User: An arginine juts from a helical patch on my target, a DUF1330 domain-containing protein from Pseudomonadota, and I have a nanobody designed against that patch.

The target is MPAYMVAEVEFIPGPALDHYRALAGAAIAAHGGTFLVRGQEKTVTEGEHRFRRVIIVAFPSLDAAERWYRSAEYAEALRASGKAMHRTLYLVDGVPP

The starting nanobody is QVQLVESGGGLAKPGGSLRLSCVATGTIDLIRIMGWYRQAPGKDRELVAEILSNGTANYADSVKGRFTISRDDAKNAVYLQMSDLKSEDTAVYYCNIFVLLRRGGVFEHYDYWGQGTRVTVSS

Backbone model:
Amino acid sequence: MPAYMVAEVEFIPGPALDHYRALAGAAIAAHGGTFLVRGQEKTVTEGEHRFRRVIIVAFPSLDAAERWYRSAEYAEALRASGKAMHRTLYLVDGVPP
Amino acid sequence: QVQLVESGGGLAKPGGSLRLSCVATGTIDLIRIMGWYRQAPGKDRELVAEILSNGTANYADSVKGRFTISRDDAKNAVYLQMSDLKSEDTAVYYCNIFVLLRRGGVFEHYDYWGQGTRVTVSS
Repeated sequence: MPAYMVAEVEFIPGPALDHYRALAGAAIAAHGGTFLVRGQEKTVTEGEHRFRRVIIVAFPSLDAAERWYRSAEYAEALRASGKAMHRTLYLVDGVPP
Repeated sequence: QVQLVESGGGLAKPGGSLRLSCVATGTIDLIRIMGWYRQAPGKDRELVAEILSNGTANYADSVKGRFTISRDDAKNAVYLQMSDLKSEDTAVYYCNIFVLLRRGGVFEHYDYWGQGTRVTVSS
């Protein structure tokens, strides 16, 4: 059953963002993640939204996504993210195929 | 409430060795990265070495081949074995850990820093 990591994000240009980008993709791939949305701006259709950009990553399962977030492979990127971006990040189970 | 206790600093002669130790105490869930930074007078703090929970170690170019970092997760400890010391290694060395804490169902992440231990290398 697929699961999704969704991040609503505002990037902060600079060395921390460069560092994050150098590491995050490999960490996601190492845990079976596939990008569906790579930080594109929303088209706001209804409501008010704080963050302009969205990242969506599909994982094979919720457990795989949780392992990615806590993984050694993601740790340096996670540390950099505090200075690289403002974000809200959450994991959600998908529907069965 | 996490505290870092550093030890092992002091005076060494060029070519000598020192071993720094740092033990983290308090309520600790997941230590993802443990490391050592240093700050010489009039300079910015710089990374010396860090070690991830999977054992991967990263070193500053200036210390590669001379310094070795290790961690003991059972004791929440990180060590820096410093060999072939040079006058350029003179600095205050700071222990650092990067942790994940689970609070109310979410993860929070923090860096914690020690107070520093002085290393002086002089002839």

How do they meet?

Expert: That arginine is the target's R79, which pairs with the binder's E50 and D111. The binder's CDR loops also cover the target's Y69, R70, A72, A75, E76 and L78. Every structure and every shift in binding here is a computed prediction, unchecked by measurement. Numbering runs sequentially along each chain and follows no antibody scheme. Each candidate changes the parent, meaning the best binder so far.

User: True or false: R32K with I33L would cost the binder some predicted binding.

Expert: True, predicted binding falls. In CDR1, K32 keeps arginine's hydrogen bond to the target's R70 backbone, adds one to the S71 backbone and touches A75. L33, like isoleucine, rests against the target's A75, E76 and R79. These contacts don't explain the loss, and the parent stays.

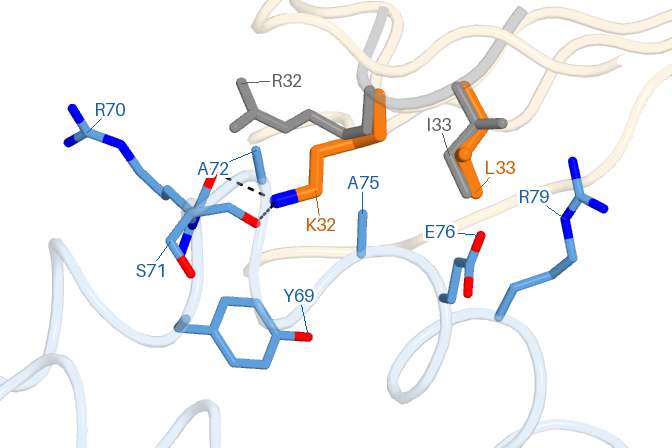
R32K and I33L near the target's R70, A75 and R79, with old side chains gray, new ones orange and target residues blue. Dashes in these pictures mark polar contacts in a single prediction; the text goes by what most predictions agree on, which may be fewer bonds.

User: If N54E were made, would you expect a stronger or weaker binder?

Expert: Much weaker, by prediction. N54 in CDR2 lies against the target's A72, and the candidate cannot be placed reliably. A longer, charged side chain may sit poorly against that small nonpolar residue.

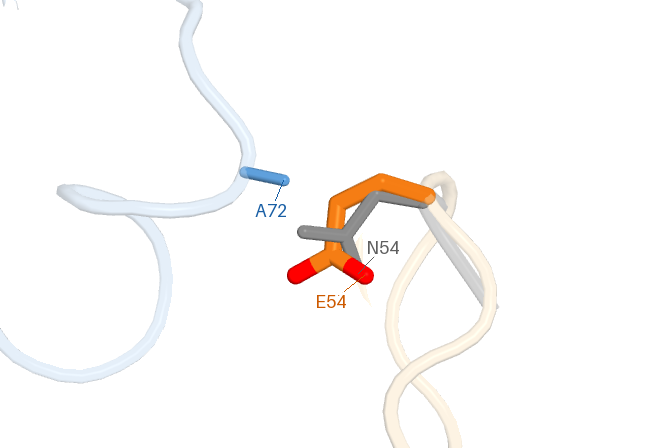
N54E overlaid on the parent's pose, beside the target's A72.

User: Does the candidate with I33R and D111W retain less predicted affinity than the parent?

Expert: Yes, far less is predicted, and its placement is uncertain. I33 meets the target's A75, E76 and R79, while D111 in CDR3 forms a salt bridge with R79. Adding a positive charge and removing a negative one beside that arginine could both hurt.

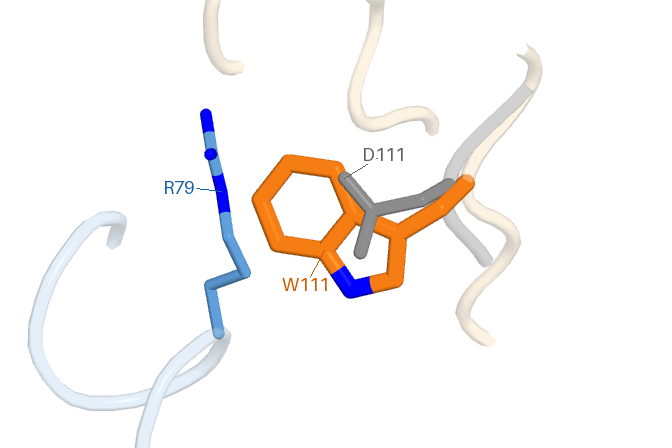
D111W overlaid on the parent's pose, beside the target's R79.

User: True or false: S53D would weaken the modelled binding.

Expert: True, modelled binding drops sharply. S53 in CDR2 only grazes the target's A72, and aspartate makes no lasting contact, while the binder's R32 gains a hydrogen bond to the target's S71 backbone. Nothing in those contacts accounts for so large a loss.

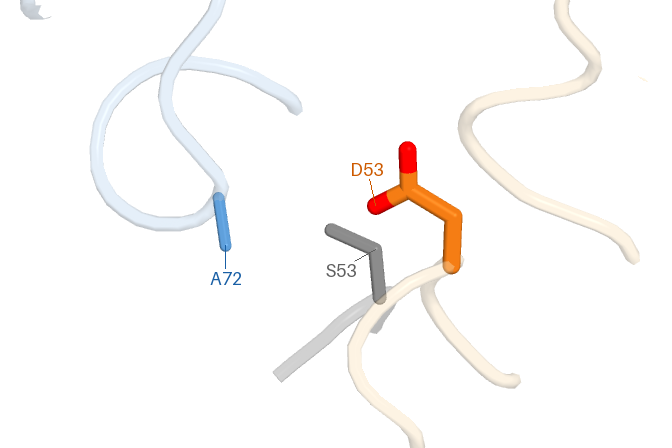
S53D beside the target's A72.

User: With R32W and F98A, would you call the result stronger or weaker?

Expert: Far weaker in the prediction, with no dependable binding arrangement. R32 bonds to the target's R70 backbone, and F98 in CDR3 covers the target's L78 and R79. Alanine probably leaves that surface bare, though the bulky tryptophan could also be responsible.

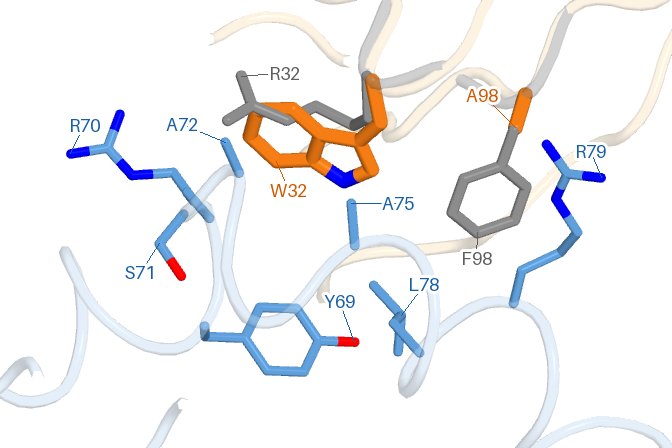
R32W and F98A overlaid on the parent's pose, near the target's R70, L78 and R79.

User: Does R32H with N58Y leave less expected affinity than the parent has?

Expert: No, about the same is expected, so the parent stays. H32 trades the backbone hydrogen bond for packing against the target's R70 and A75. Y58 in CDR2 loses asparagine's hydrogen bond to the target's E76, while the binder's D29 gains a salt bridge with R70. The gains and losses may cancel.

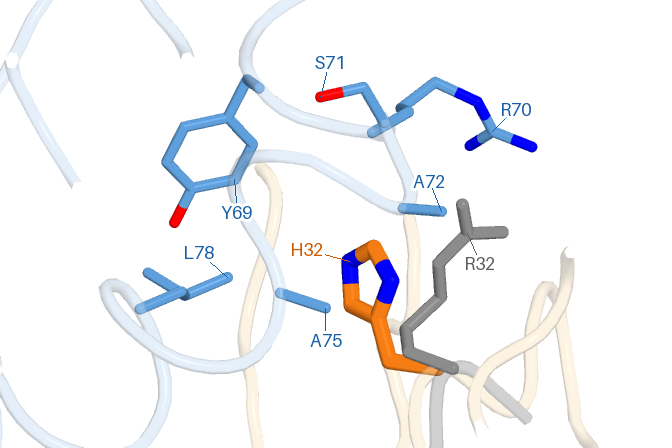
R32H near the target's R70 and A75.

User: True or false: S53V with H109T would cost some binding.

Expert: False; predicted binding holds about level, and neither change is kept. V53 sits more fully against the target's A72 than serine does, and T109 in CDR3 preserves histidine's contact with the target's L78. That contact apparently doesn't require a ring.

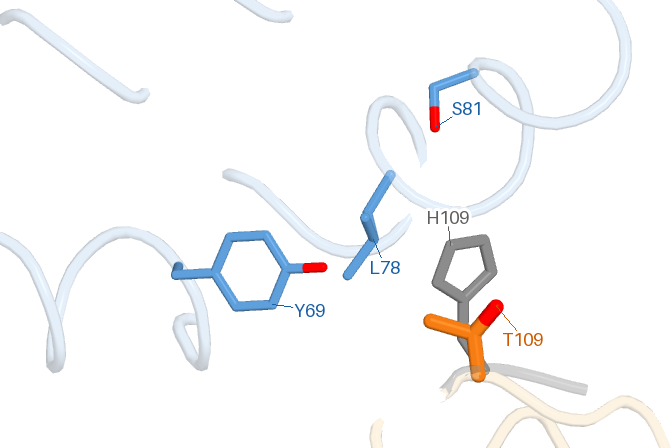
H109T near the target's Y69, L78 and S81.

User: If L52Y, L100W and F107L were made together, would the binder be stronger or weaker?

Expert: Much weaker, as computed, and its position on the target is unresolved. L52 in CDR2 leans on the target's E76. In CDR3, L100 meets the target's R70 and L78, and F107 meets its Y69 and R70. Resizing all three may spoil the fit, but no single change can be blamed.

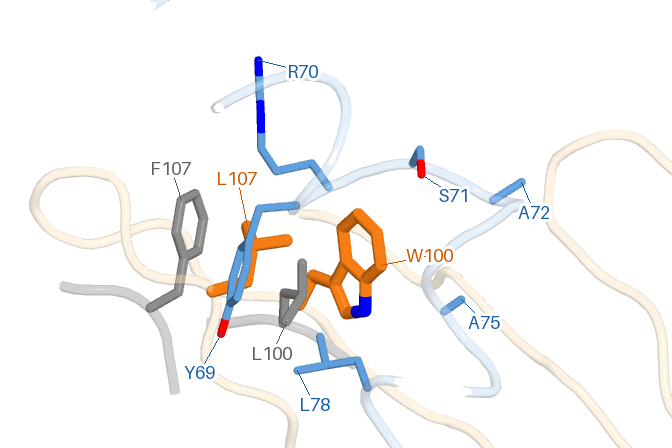
L100W and F107L overlaid on the parent's pose, near the target's Y69, R70 and L78.

User: Does the candidate with L30K and L101F retain less affinity than the parent?

Expert: No, it is predicted to hold more, and it becomes the parent. L30 in CDR1 brushes the target's R70, whereas K30 has no steady contact, and neither does leucine or phenylalanine at 101 in CDR3. The binder's R32 now lies near the like charge of R70. The contacts leave this gain unexplained.

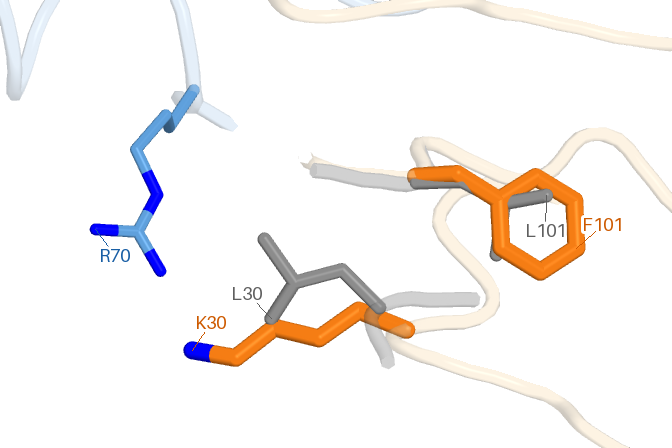
L30K and L101F, shown with the target's R70.

User: True or false: I33N with F98E would cost this parent some binding.

Expert: True, much of the predicted binding goes, and no trustworthy pose emerges. I33 and F98 together cover the target's A75, E76, L78 and R79. Polar replacements probably suit the carbon-rich parts of those side chains poorly, even though glutamate could in principle pair with arginine.

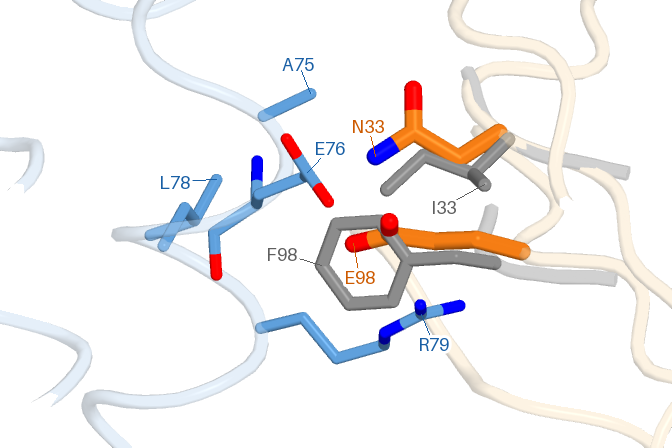
I33N and F98E overlaid on the parent's pose, near the target's A75, E76, L78 and R79.

User: Would K30D, F98L and R102H together give a stronger or weaker binder?

Expert: A far weaker one is predicted, with its placement in doubt. K30 has no steady partner, but F98 covers the target's L78 and R79, and R102 in CDR3 forms a salt bridge with the target's E66. Leucine offers less surface and histidine is mostly uncharged, so either could matter, as could the charge reversal at 30.

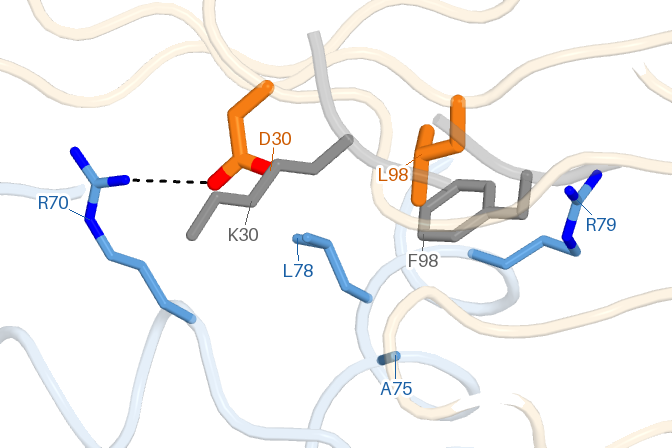
F98L and K30D near the target's R70, L78 and R79.

User: Does the K30L candidate retain less affinity than the parent?

Expert: No, its computed affinity is about the same, so K30 stays. The restored leucine just brushes the target's R70, where lysine has no lasting contact. This candidate differs from the start only by L101F, which suggests that F101 supplies the earlier gain, perhaps by shaping CDR3.

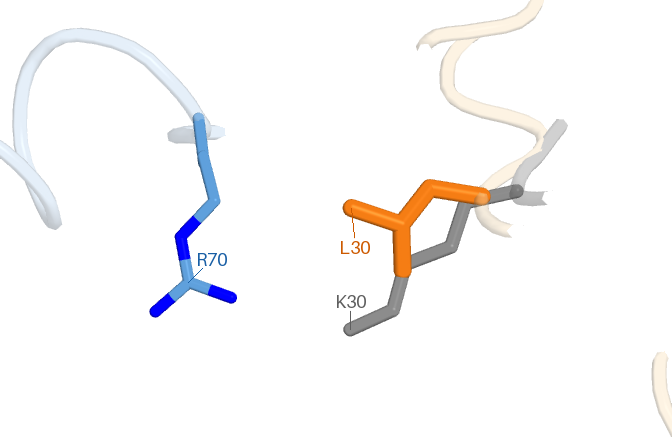
K30L beside the target's R70.

User: True or false: E50Y with R102N would reduce binding.

Expert: True, the predicted loss is large, and the candidate has no reliable pose. E50 in CDR2 pairs with the target's R79, despite lying near the like charge of its E76, and R102 pairs with its E66. Neutral replacements can form neither salt bridge, which plausibly explains the result.

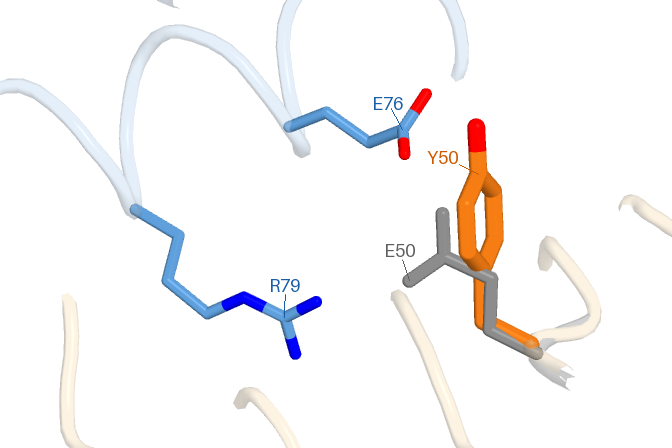
E50Y overlaid on the parent's pose, near the target's E76 and R79.

User: If R32L were made, would you call the result stronger or weaker?

Expert: Stronger, by prediction, and it becomes the parent. R32 touches the target's R70 and bonds to its backbone, but brings two positive charges together. L32 rests on the target's A75 instead, and the binder's K30 takes over the backbone bond. Lysine at 32 also reaches A75 in a poorer candidate, so the benefit may come from making that contact without a charge.

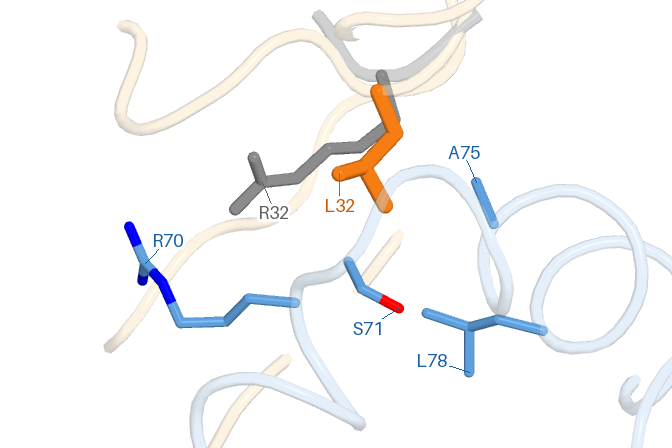
R32L near the target's R70 and A75.

User: Does the candidate with K30R, N96Y and F107Y retain less affinity than the parent?

Expert: No, it holds more in the model, and all three changes carry forward. R30 keeps the bond to the target's R70 backbone and adds packing on that residue, though their like charges remain close. Y96 in CDR3 hydrogen-bonds to the target's R79, as asparagine does. Y107 still meets the target's Y69 and R70, now touches E66, and hydrogen-bonds to E66 and R70, as suits a ring bearing a hydroxyl. The binder's D111 loses its salt bridge with R79. The credit belongs to the changes jointly.

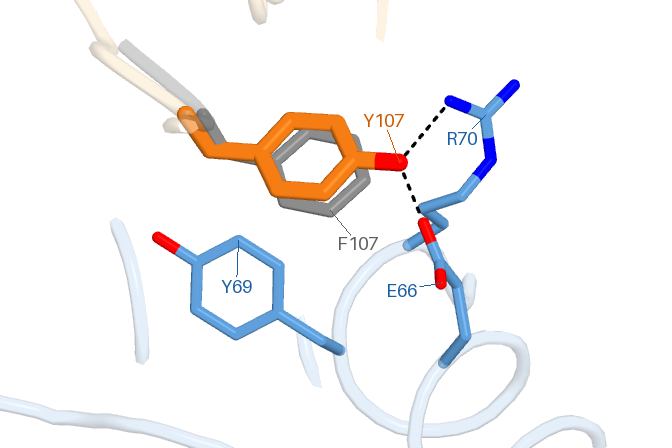
F107Y near the target's E66, Y69 and R70.

User: True or false: F98L with R102N would cost some binding.

Expert: True, predicted binding falls steeply. L98 still reaches the target's R79 but loses L78, and N102 gives up the salt bridge with the target's E66. The binder's L52 also comes off the target's E76. A new hydrogen bond from the binder's H109 to the L78 backbone apparently cannot make up for the lost packing and charge pairing.

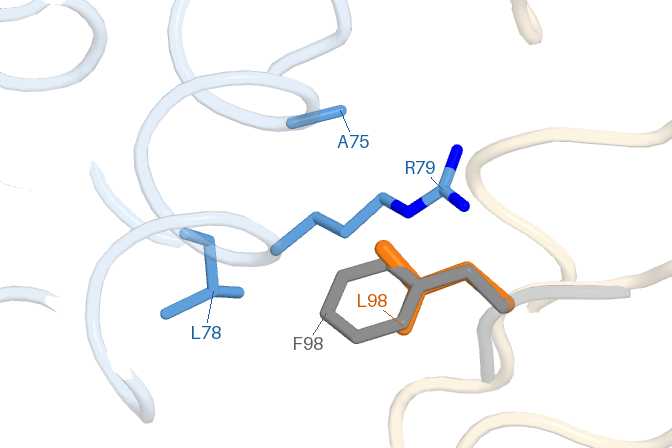
F98L near the target's A75, L78 and R79.

User: If L32I and D111F were made, would you expect a stronger or weaker binder?

Expert: Far weaker, as predicted, with no convincing pose, so the parent stays. L32 sits on the target's A75, and D111 now only skims its R79. Isoleucine's branching may fit badly, or phenylalanine may crowd the arginine, but these modest contacts don't settle the cause.

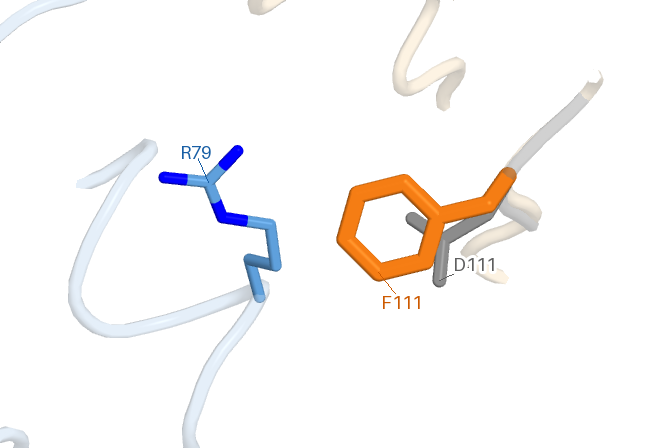
D111F overlaid on the parent's pose, beside the target's R79.

User: Which design comes out best overall?

Expert: The one carrying L30R, R32L, N96Y, L101F and F107Y relative to the start. It is predicted to bind far better than the starting nanobody, and its interface is modelled with confidence.

Its sequence is QVQLVESGGGLAKPGGSLRLSCVATGTIDRILIMGWYRQAPGKDRELVAEILSNGTANYADSVKGRFTISRDDAKNAVYLQMSDLKSEDTAVYYCYIFVLFRRGGVYEHYDYWGQGTRVTVSS

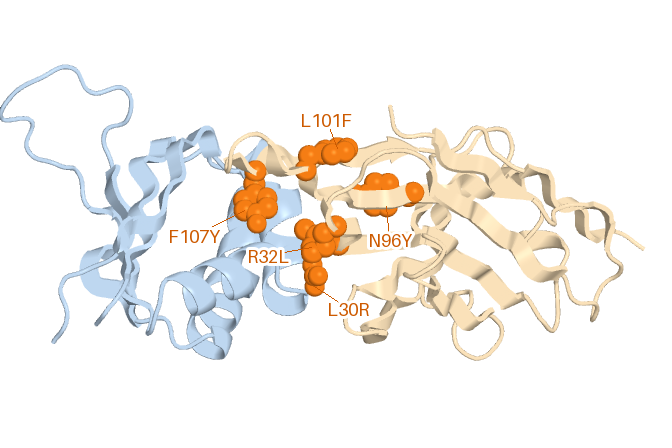
The whole final complex, with the target pale blue, the binder pale orange and side chains that differ from the start as orange spheres.

User: What does this target want from a binder?

Expert: The predictions favor a nonpolar center with polar partners around it. The binder's L32, I33 and F98 cover the target's A75, E76, L78 and R79, flanked by L52 on E76 and L100 on Y69 and R70. The target's R79 takes an acid at binder position 50 and a hydrogen-bonding side chain at 96. Its E66 takes R102 and Y107, while its R70 takes D29, R30 and Y107. Phenylalanine at binder position 101 seems to help without steady contact, and positions 58 and 109 appear more forgiving.

The predictions disfavor acids at binder positions 53 and 54, near the target's A72. Every candidate that replaces I33, F98 or R102 also fares worse, as do those with an aromatic residue at 50 or 111, or with 52, 100 and 107 resized together. Those warnings come from combined changes, so they are less certain for any one position.